User: The target is a cadherin domain-containing protein from a Xanthomonadales bacterium.

Target sequence: MPTIQYQLSESKGGLQSNPESAVATQSNTTLEFTLVGSAATDYRITGYNSTDRKNQLGAPTISSDGITMTINDVNSQSETININVDVEHRKHSTKHQVDPQVQNMPPD

Starting nanobody, numbered sequentially along the chain: EVQLVESGGGLVQAGESLRLSCAASGSSVALLEVGWYRQPPGKQREGVAAITEDGKTFYAESVKGRFAISKANAKNTVYLQMNSLRPEDTAVYYCKVNEGDRSYWGQGTQVTVSS

Structure prediction before any mutation:
């Protein structure tokens, strides 16, 4: 099952995603969001919201350490989806977001 | 009904460029999301690039930095500029539009990149 990996890291303006956007080219693609570097130490993932209007993204699965989140993307229809990944600072309990995108391009 | 006609394919050597065109009729590309797909020999068709109604572009990882999608709304045409072509880019290239719940495909244009 194909996986798109987004690495979430600290930057001067908060958190950033690498890549900032990606294309899902196959059905049932896993979207994986991983806190890396100092972000893994400083933050945990708490969930997400999205602009999905076609019921293509599923419920999140978040690792027990809060470092990794996966979402299934059915990718049955073309759609540009903003994914607002919610994170919380471990020491200060402040809430933050990072907003990567996926462009669904189903093979048929 | 939307109709799409691809053109601009051909045989080129690795490192060369081609520009593909997708001429649309029956609806305006300014109002539609348009995608370029390719089907390599013996492989499943895959998305390559998309341009949204408002002009935002997306690229598959394998073509980022080498391909550029654009629209010419006055000509009702979408382009795929393909630079630094590689043999693995060899495929039939299709354009696709989505209008409501329906998808429309062109007939495809062959791109062959020799080493």
């Amino acid at each position: 099952m194909p996986t798109i990996q987004y690495q979430l890291s600290e930057s001067k303006g908060g958190l950033q995603s690498n890549p900032e956007s990606a294309v899902a080219t196959q059905s049932n693609t896993t979207l994986e969001f991983t806190l890396v570097g100092s972000a893994a130490t400083d933050y945990r993932i708490t969930g997400y919201n999205s602009t999905d209007r076609k019921n293509q993204l599923g419920a999140p699965t978040i690792s027990s350490d809060g470092i990794t989140m996966t979402i299934n993307d059915v990718n049955s229809q073309s759609e540009t989806i903003n994914i607002n990944v919610d994170v919380e600072h471990r020491k200060h309990s402040t809430k933050h977001q990072v907003d990567p995108q996926v462009q669904n391009m189903p093979p048929d | 009904e939307v109709q799409l006609v691809e053109s601009g394919g051909g045989l080129v050597q690795a490192g060369e460029s081609l520009r593909l065109s997708c001429a649309a009729s029956g609806s305006s590309v300014a109002l539609l999301e348009v995608g370029w797909y390719r089907q390599p020999p013996g492989k499943q068709r895959e998305g390559v690039a998309a341009i949204t109604e408002d002009g935002k572009t997306f690229y598959a990882e394998s073509v980022k930095g080498r391909f550029a999608i654009s629209k010419a709304n006055a000509k009702n045409t979408v382009y795929l500029q393909m630079n630094s072509l590689r043999p693995e880019d060899t495929a039939v290239y299709y354009c696709k539009v989505n209008e409501g719940d329906r998808s429309y495909w062109g007939q495809g244009t062959q791109v062959t990149v020799s080493s």

Advisor: All structures and outcomes here are predictions from a model, with no experimental test behind them.

User: How does a mutant with F58R, Y59L and K96D fare?

Advisor: In CDR2, F58 rests against target S21, T80, Q101 and Q103, and Y59 grazes target V23. K96, in CDR3, brushes target S78, P106 and D108. The mutant comes out far behind the start in the prediction, with no reliable pose. Losing the aromatic ring may hurt, as may placing an acid near target D108.

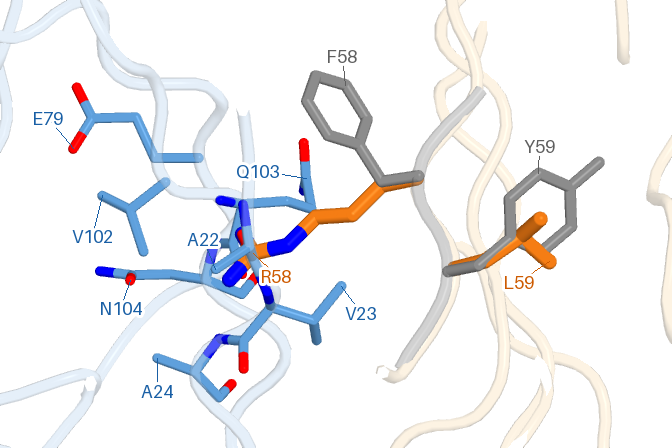
F58R and Y59L overlaid on the starting pose near target V23 and Q103, with old side chains gray, new ones orange and target residues blue. The close-ups each come from a single predicted structure, whose polar contacts are dashed; only those that persist from model to model count as bonds in the text.

User: What about F58T with N98L?

Advisor: Along with the F58 ring, this replaces N98, a CDR3 residue hydrogen-bonded to target S78. The prediction puts it behind the start, which remains the reference. The binder docks differently, with T58 against target M105, P106 and P107, and L98 without a lasting contact. Leucine's side chain cannot hydrogen-bond, so an anchor is probably lost.

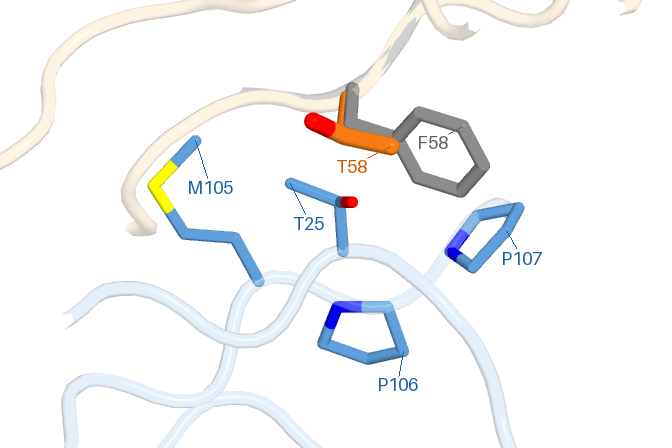
F58T beside target M105, P106 and P107, with the old binder overlaid on the new pose.

User: And K56R with F58L?

Advisor: K56, in CDR2, hydrogen-bonds to target Q101, which F58 also touches. This pair lands far behind the reference, and no dependable pose emerges. Charge and hydrophobic character are both preserved, so side-chain shape may matter here.

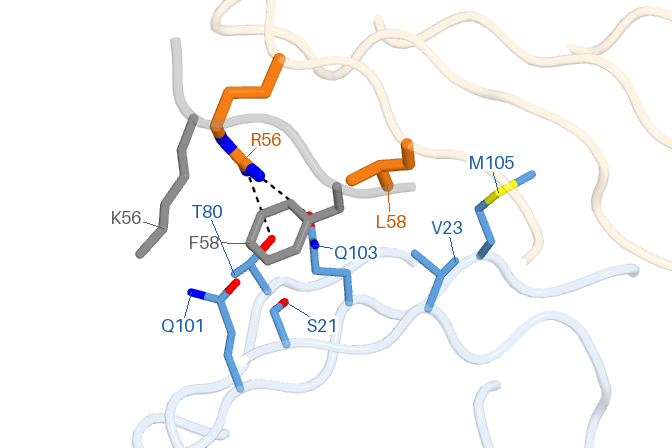
F58L and K56R near target S21, T80, Q101 and Q103.

User: What do G35H, A50E and Y59L do?

Advisor: G35, in CDR1, skims target M105, while A50, in CDR2, sits against target Q103 and M105. Y59 has its light touch on target V23. The result is far behind, without a credible pose. Bulk and charge may fit poorly where two tiny residues make room for the methionine.

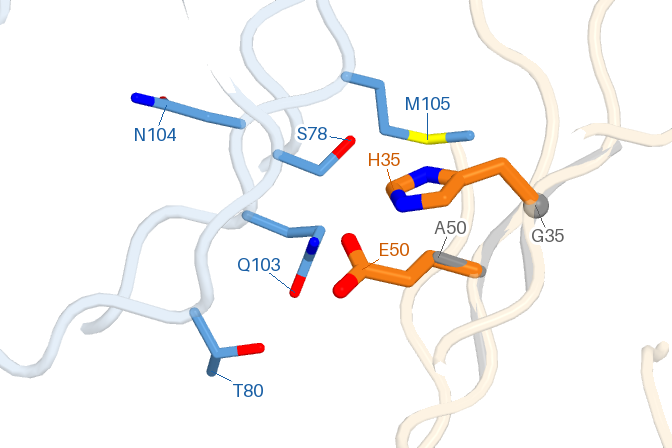
A50E and G35H overlaid on the reference pose near target Q103 and M105.

User: Suppose the changes are F58A and Y59R.

Advisor: These remove neighboring rings, one touching four target residues and the other just reaching target V23. The mutant falls far behind in the prediction and finds no convincing placement. Alanine plausibly covers too little of the surface under F58, though the arginine could also contribute.

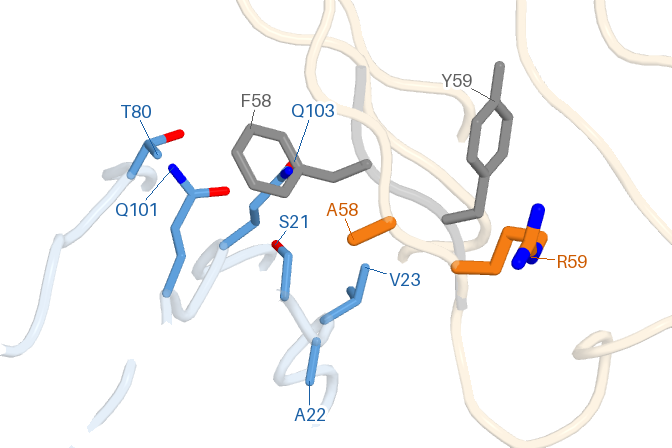
F58A and Y59R near target S21, V23, T80 and Q103.

User: How about L31I, E33L and S103G?

Advisor: E33, in CDR1, hydrogen-bonds to target Q103. Neither nearby L31 nor the binder's S103, in CDR3, has a stable target contact. This combination comes out behind. L33 leans on target S78, while I31 and G103 stay unengaged. In this pose, leucine beside a small polar residue may not repay the lost hydrogen bond.

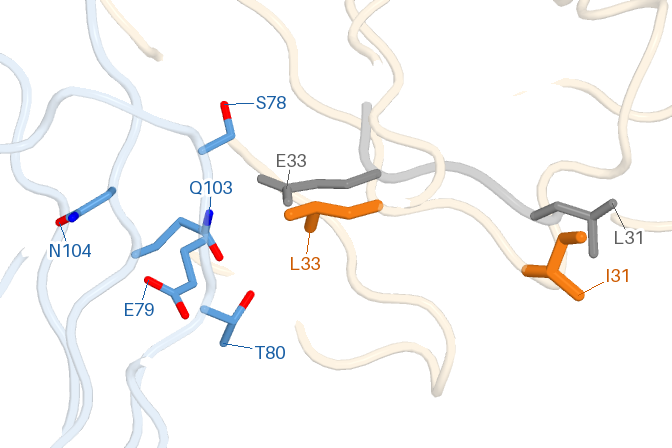
E33L and L31I near target S78, T80 and Q103.

User: What happens with G35A, A50F and Y59V?

Advisor: G35 and A50 border target M105, and Y59 lies at the edge of target V23. The prediction places the mutant far behind, with its pose unresolved. The new side chains are all hydrophobic, which suits methionine in principle, but those at 35 and 50 may crowd it.

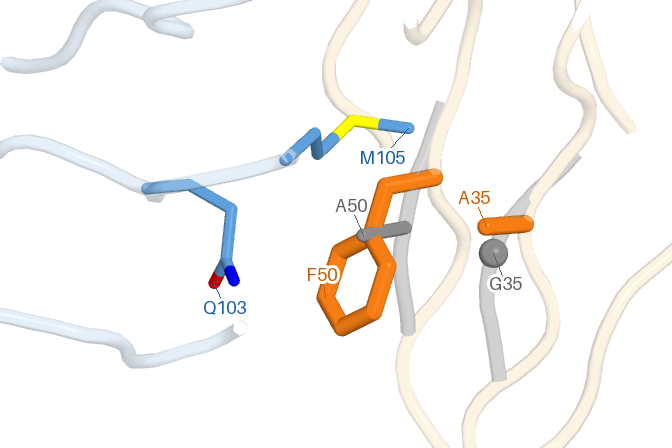
A50F and G35A beside target Q103 and M105.

User: And A50F together with F58Y and Y59I?

Advisor: A50 and F58 both meet target Q103, while Y59 only brushes target V23. This mutant also ends up far behind, lacking a trustworthy pose. Tyrosine keeps the ring at 58, so crowding by F50 is a reasonable suspect, although it is not isolated.

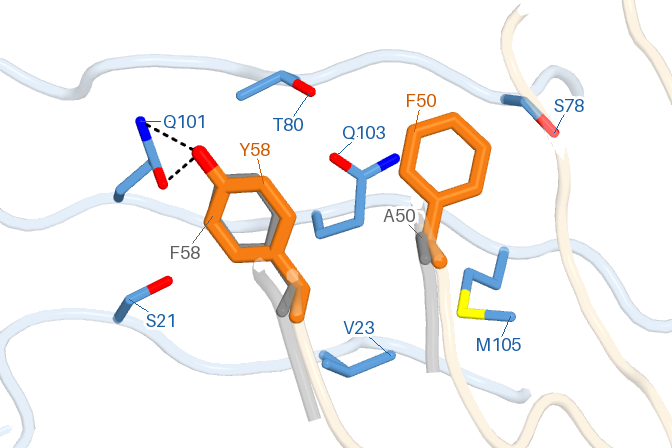
F58Y and A50F near target S21, Q101, Q103 and M105.

User: What comes of E33T and T52S?

Advisor: E33 supplies its hydrogen bond to target Q103, and T52, in CDR2, lightly touches target T80 and Q103. Shortening both leaves the design far behind, and the model settles on no clear pose. Threonine may be too short to make the glutamate's bond.

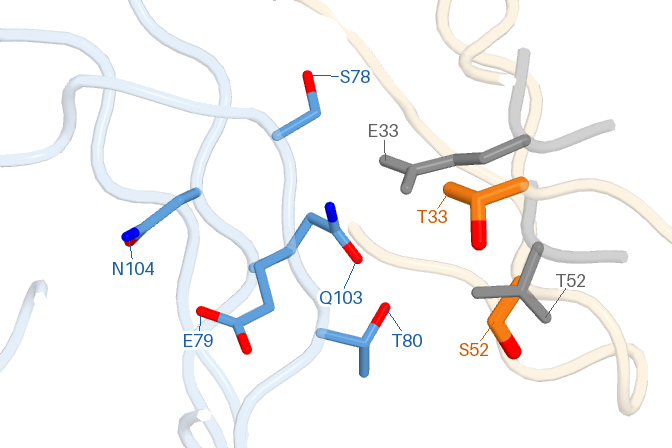
E33T and T52S near target T80 and Q103.

User: How do E33L, G35A and K96P work out?

Advisor: E33 bonds to target Q103, G35 skims target M105, and K96 grazes target S78, P106 and D108. The mutant trails far behind, with no reliable docking. Proline removes a backbone hydrogen-bond donor and could distort the base of CDR3, so this says little about L33.

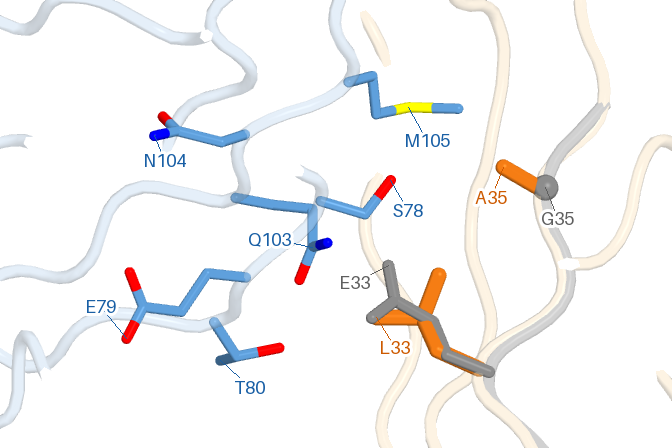
E33L and G35A overlaid on the reference pose near target Q103 and M105.

User: What about G35A, T52S and F58Y?

Advisor: G35 lies by target M105, T52 by target T80 and Q103, and F58 across the patch from target S21 to Q103. Together the changes come out far behind, and the pose is uncertain. Each adds or removes just one heavy atom, which suggests the starting fit is easily disturbed.

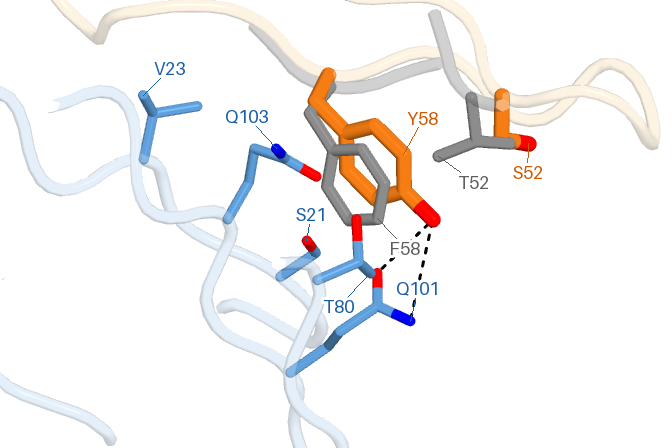
F58Y and T52S near target S21, T80 and Q103.

User: And A50G, K56R and F58I?

Advisor: A50 rests on target Q103 and M105, K56 bonds to target Q101, and F58 touches both glutamines. The prediction ranks this far behind the reference. G50 only skims target M105, R56 grazes target T80 and Q103, and I58 meets target V23. Hydrogen bonds from binder K64 to the target S21 backbone and from binder N98 to target S78 also vanish, so the interface appears to loosen broadly.

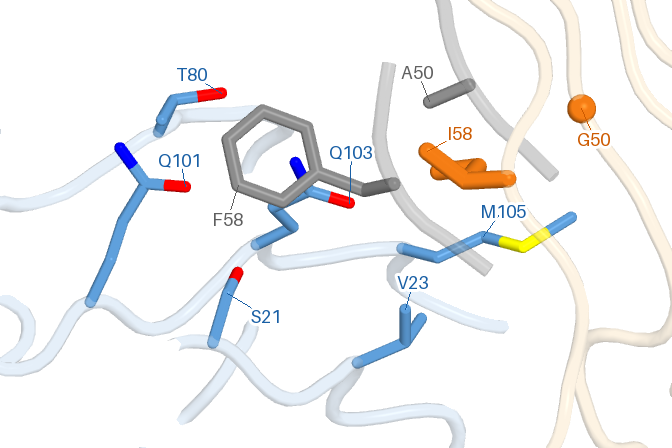
F58I and A50G near target V23, Q103 and M105.

User: How does E33L fare with Y59E and S103G?

Advisor: E33 has its bond to target Q103, Y59 brushes target V23, and binder S103 has no steady partner. This mutant comes out ahead in the prediction and becomes the reference, carrying all three changes forward.

The pose shifts, and L33 nestles against target V23 and M105, good hydrophobic partners for leucine. E59 and G103 make no lasting contact. Framework Y37 gains contacts with target T25 and P107 and a hydrogen bond to the target M105 backbone. Meanwhile, A50 leaves target Q103 and M105, and K56 loses target Q101. E33L and S103G fall behind when accompanied by L31I instead of Y59E, so the gain seems to depend on the combination.

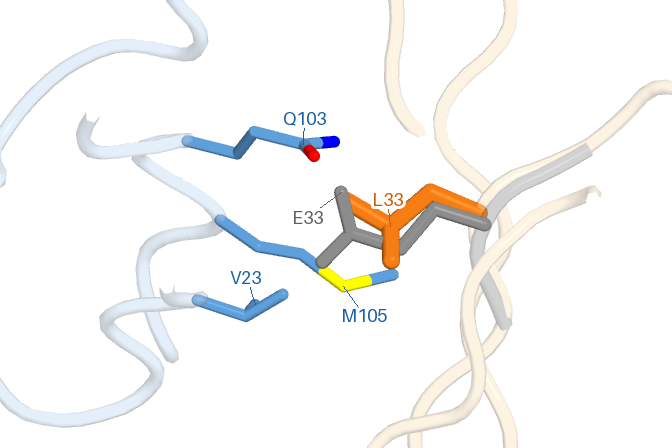
E33L near target V23, Q103 and M105, with the old binder overlaid on the new pose.

User: From there, what do L33R and G100S do?

Advisor: L33 sits on target V23 and M105, and G100, in CDR3, just reaches target S78. The pair comes out behind the new reference. R33 hydrogen-bonds to target T80 and Q103, S100 has no stable contact, and the pose moves. Binder Y37 loses target T25 and switches its backbone partner from target M105 to P106, while binder G47 switches from target Q26 to T25. The new polar bonds apparently do not make up for the leucine's packing.

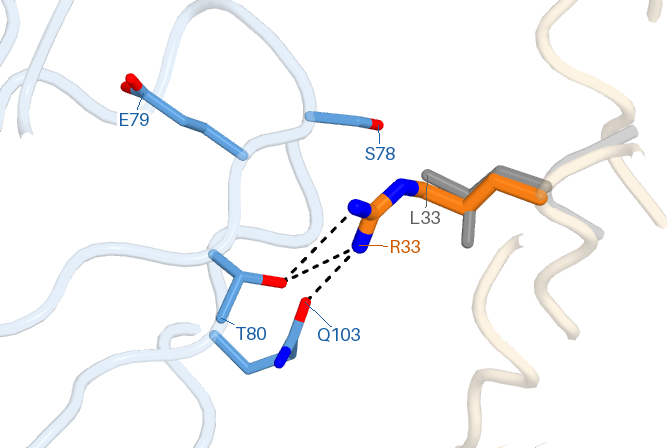
L33R near target T80 and Q103, with the old binder overlaid on the new pose.

User: What about L33S with F58H?

Advisor: In the reference, L33 covers target V23 and M105, and F58 now lies on target A22 and V23. The prediction has this mutant behind. S33 and binder E53 hydrogen-bond to target Q103, but H58 keeps only target A22. Binder G47 loses its bond to target Q26, and binder W105 leaves target D108. Both new residues are more polar and neither packs against target V23, a likely cost.

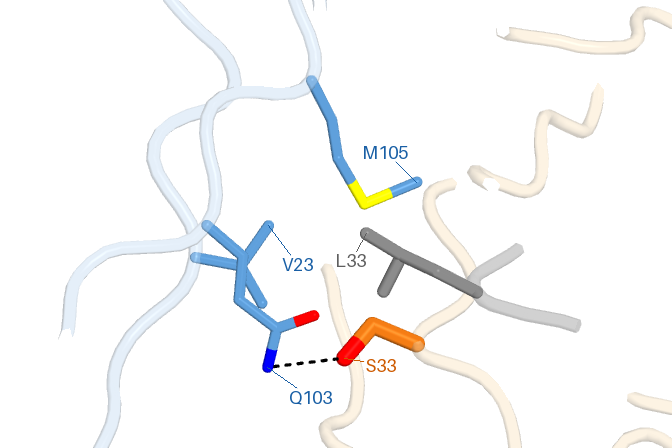
L33S near target V23, Q103 and M105.

User: And E53D with K56M?

Advisor: Both are peripheral CDR2 positions, with E53 grazing target Q103 and K56 brushing target P19, E20 and S21. The mutant comes out ahead, and both changes pass into the reference. D53 has no steady contact, and M56 only skims target S21. These contacts do not explain the gain.

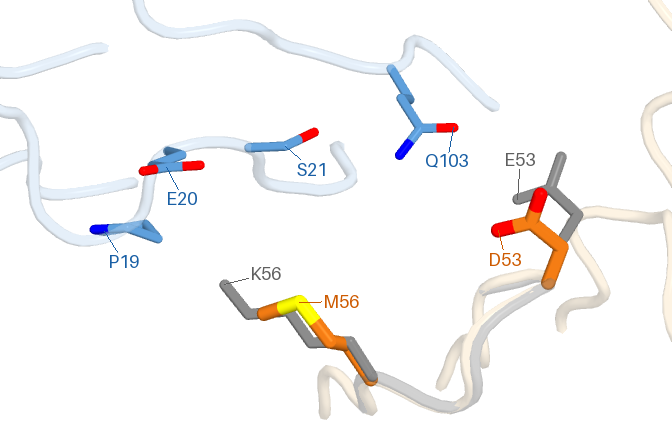
K56M and E53D near target P19, E20, S21 and Q103.

User: What happens with E59Y and N98D?

Advisor: E59 has no stable target contact. N98 hydrogen-bonds to target S78 and the target N104 backbone, and rests on target M105. The prediction is about level with the reference, which stays in place. Y59 brushes target V23, and D98 keeps only the S78 bond. As the pose shifts, binder A50 regains target Q103 and M105 and binder F58 regains target T80, while L33 loses its packing and Y37 leaves target T25. The gains and losses seem to cancel.

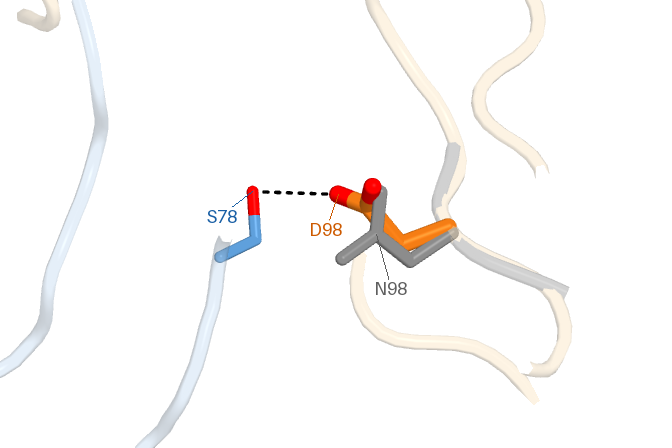
N98D beside target S78, with the old binder overlaid on the new pose.

User: Which design is best overall, and what does this target want?

Advisor: The best carries E33L, E53D, K56M, Y59E and S103G. It comes out ahead of the start, with a moderately confident predicted interface.

Final sequence: EVQLVESGGGLVQAGESLRLSCAASGSSVALLLVGWYRQPPGKQREGVAAITDDGMTFEAESVKGRFAISKANAKNTVYLQMNSLRPEDTAVYYCKVNEGDRGYWGQGTQVTVSS

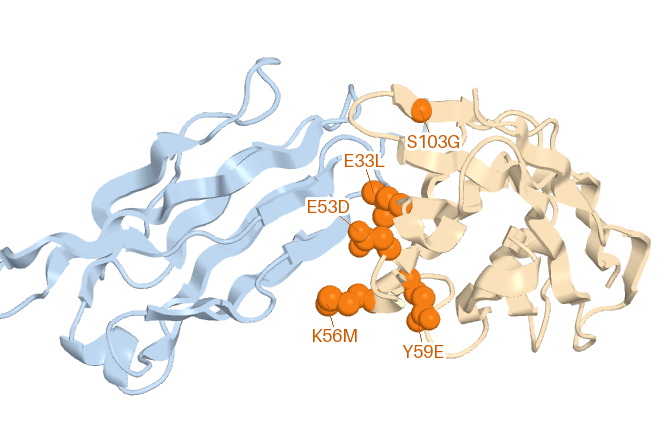
The whole final complex, with the target pale blue, the binder pale orange and side chains that differ from the start as orange spheres.

The predictions favor hydrophobic cover for target V23 and M105. Binder L33 touches both, A50 meets V23, and F58 lies across target A22 and V23. Framework aromatics extend the contact, with Y37 on target T25 and M105 through P107, and W105 on target P107 and D108.

Polar groups secure the surroundings. Binder Y37, K96 and R45 hydrogen-bond to the backbone of target M105, P106 and P107, respectively, and the binder's G47 backbone bonds to target Q26. The amide of binder N98 reaches target S78 and N104, while binder D101 forms a salt bridge with target K54.

Since every mutant combines changes, single-position lessons are tentative. The predictions favor phenylalanine at binder position 58, glycine at 35, alanine at 50, lysine at 96 and a hydrogen-bonding side chain at 98. They argue against adding bulk at 35 and 50 and, in the final pose, against trading the leucine at 33 for a polar residue, even one that gains hydrogen bonds.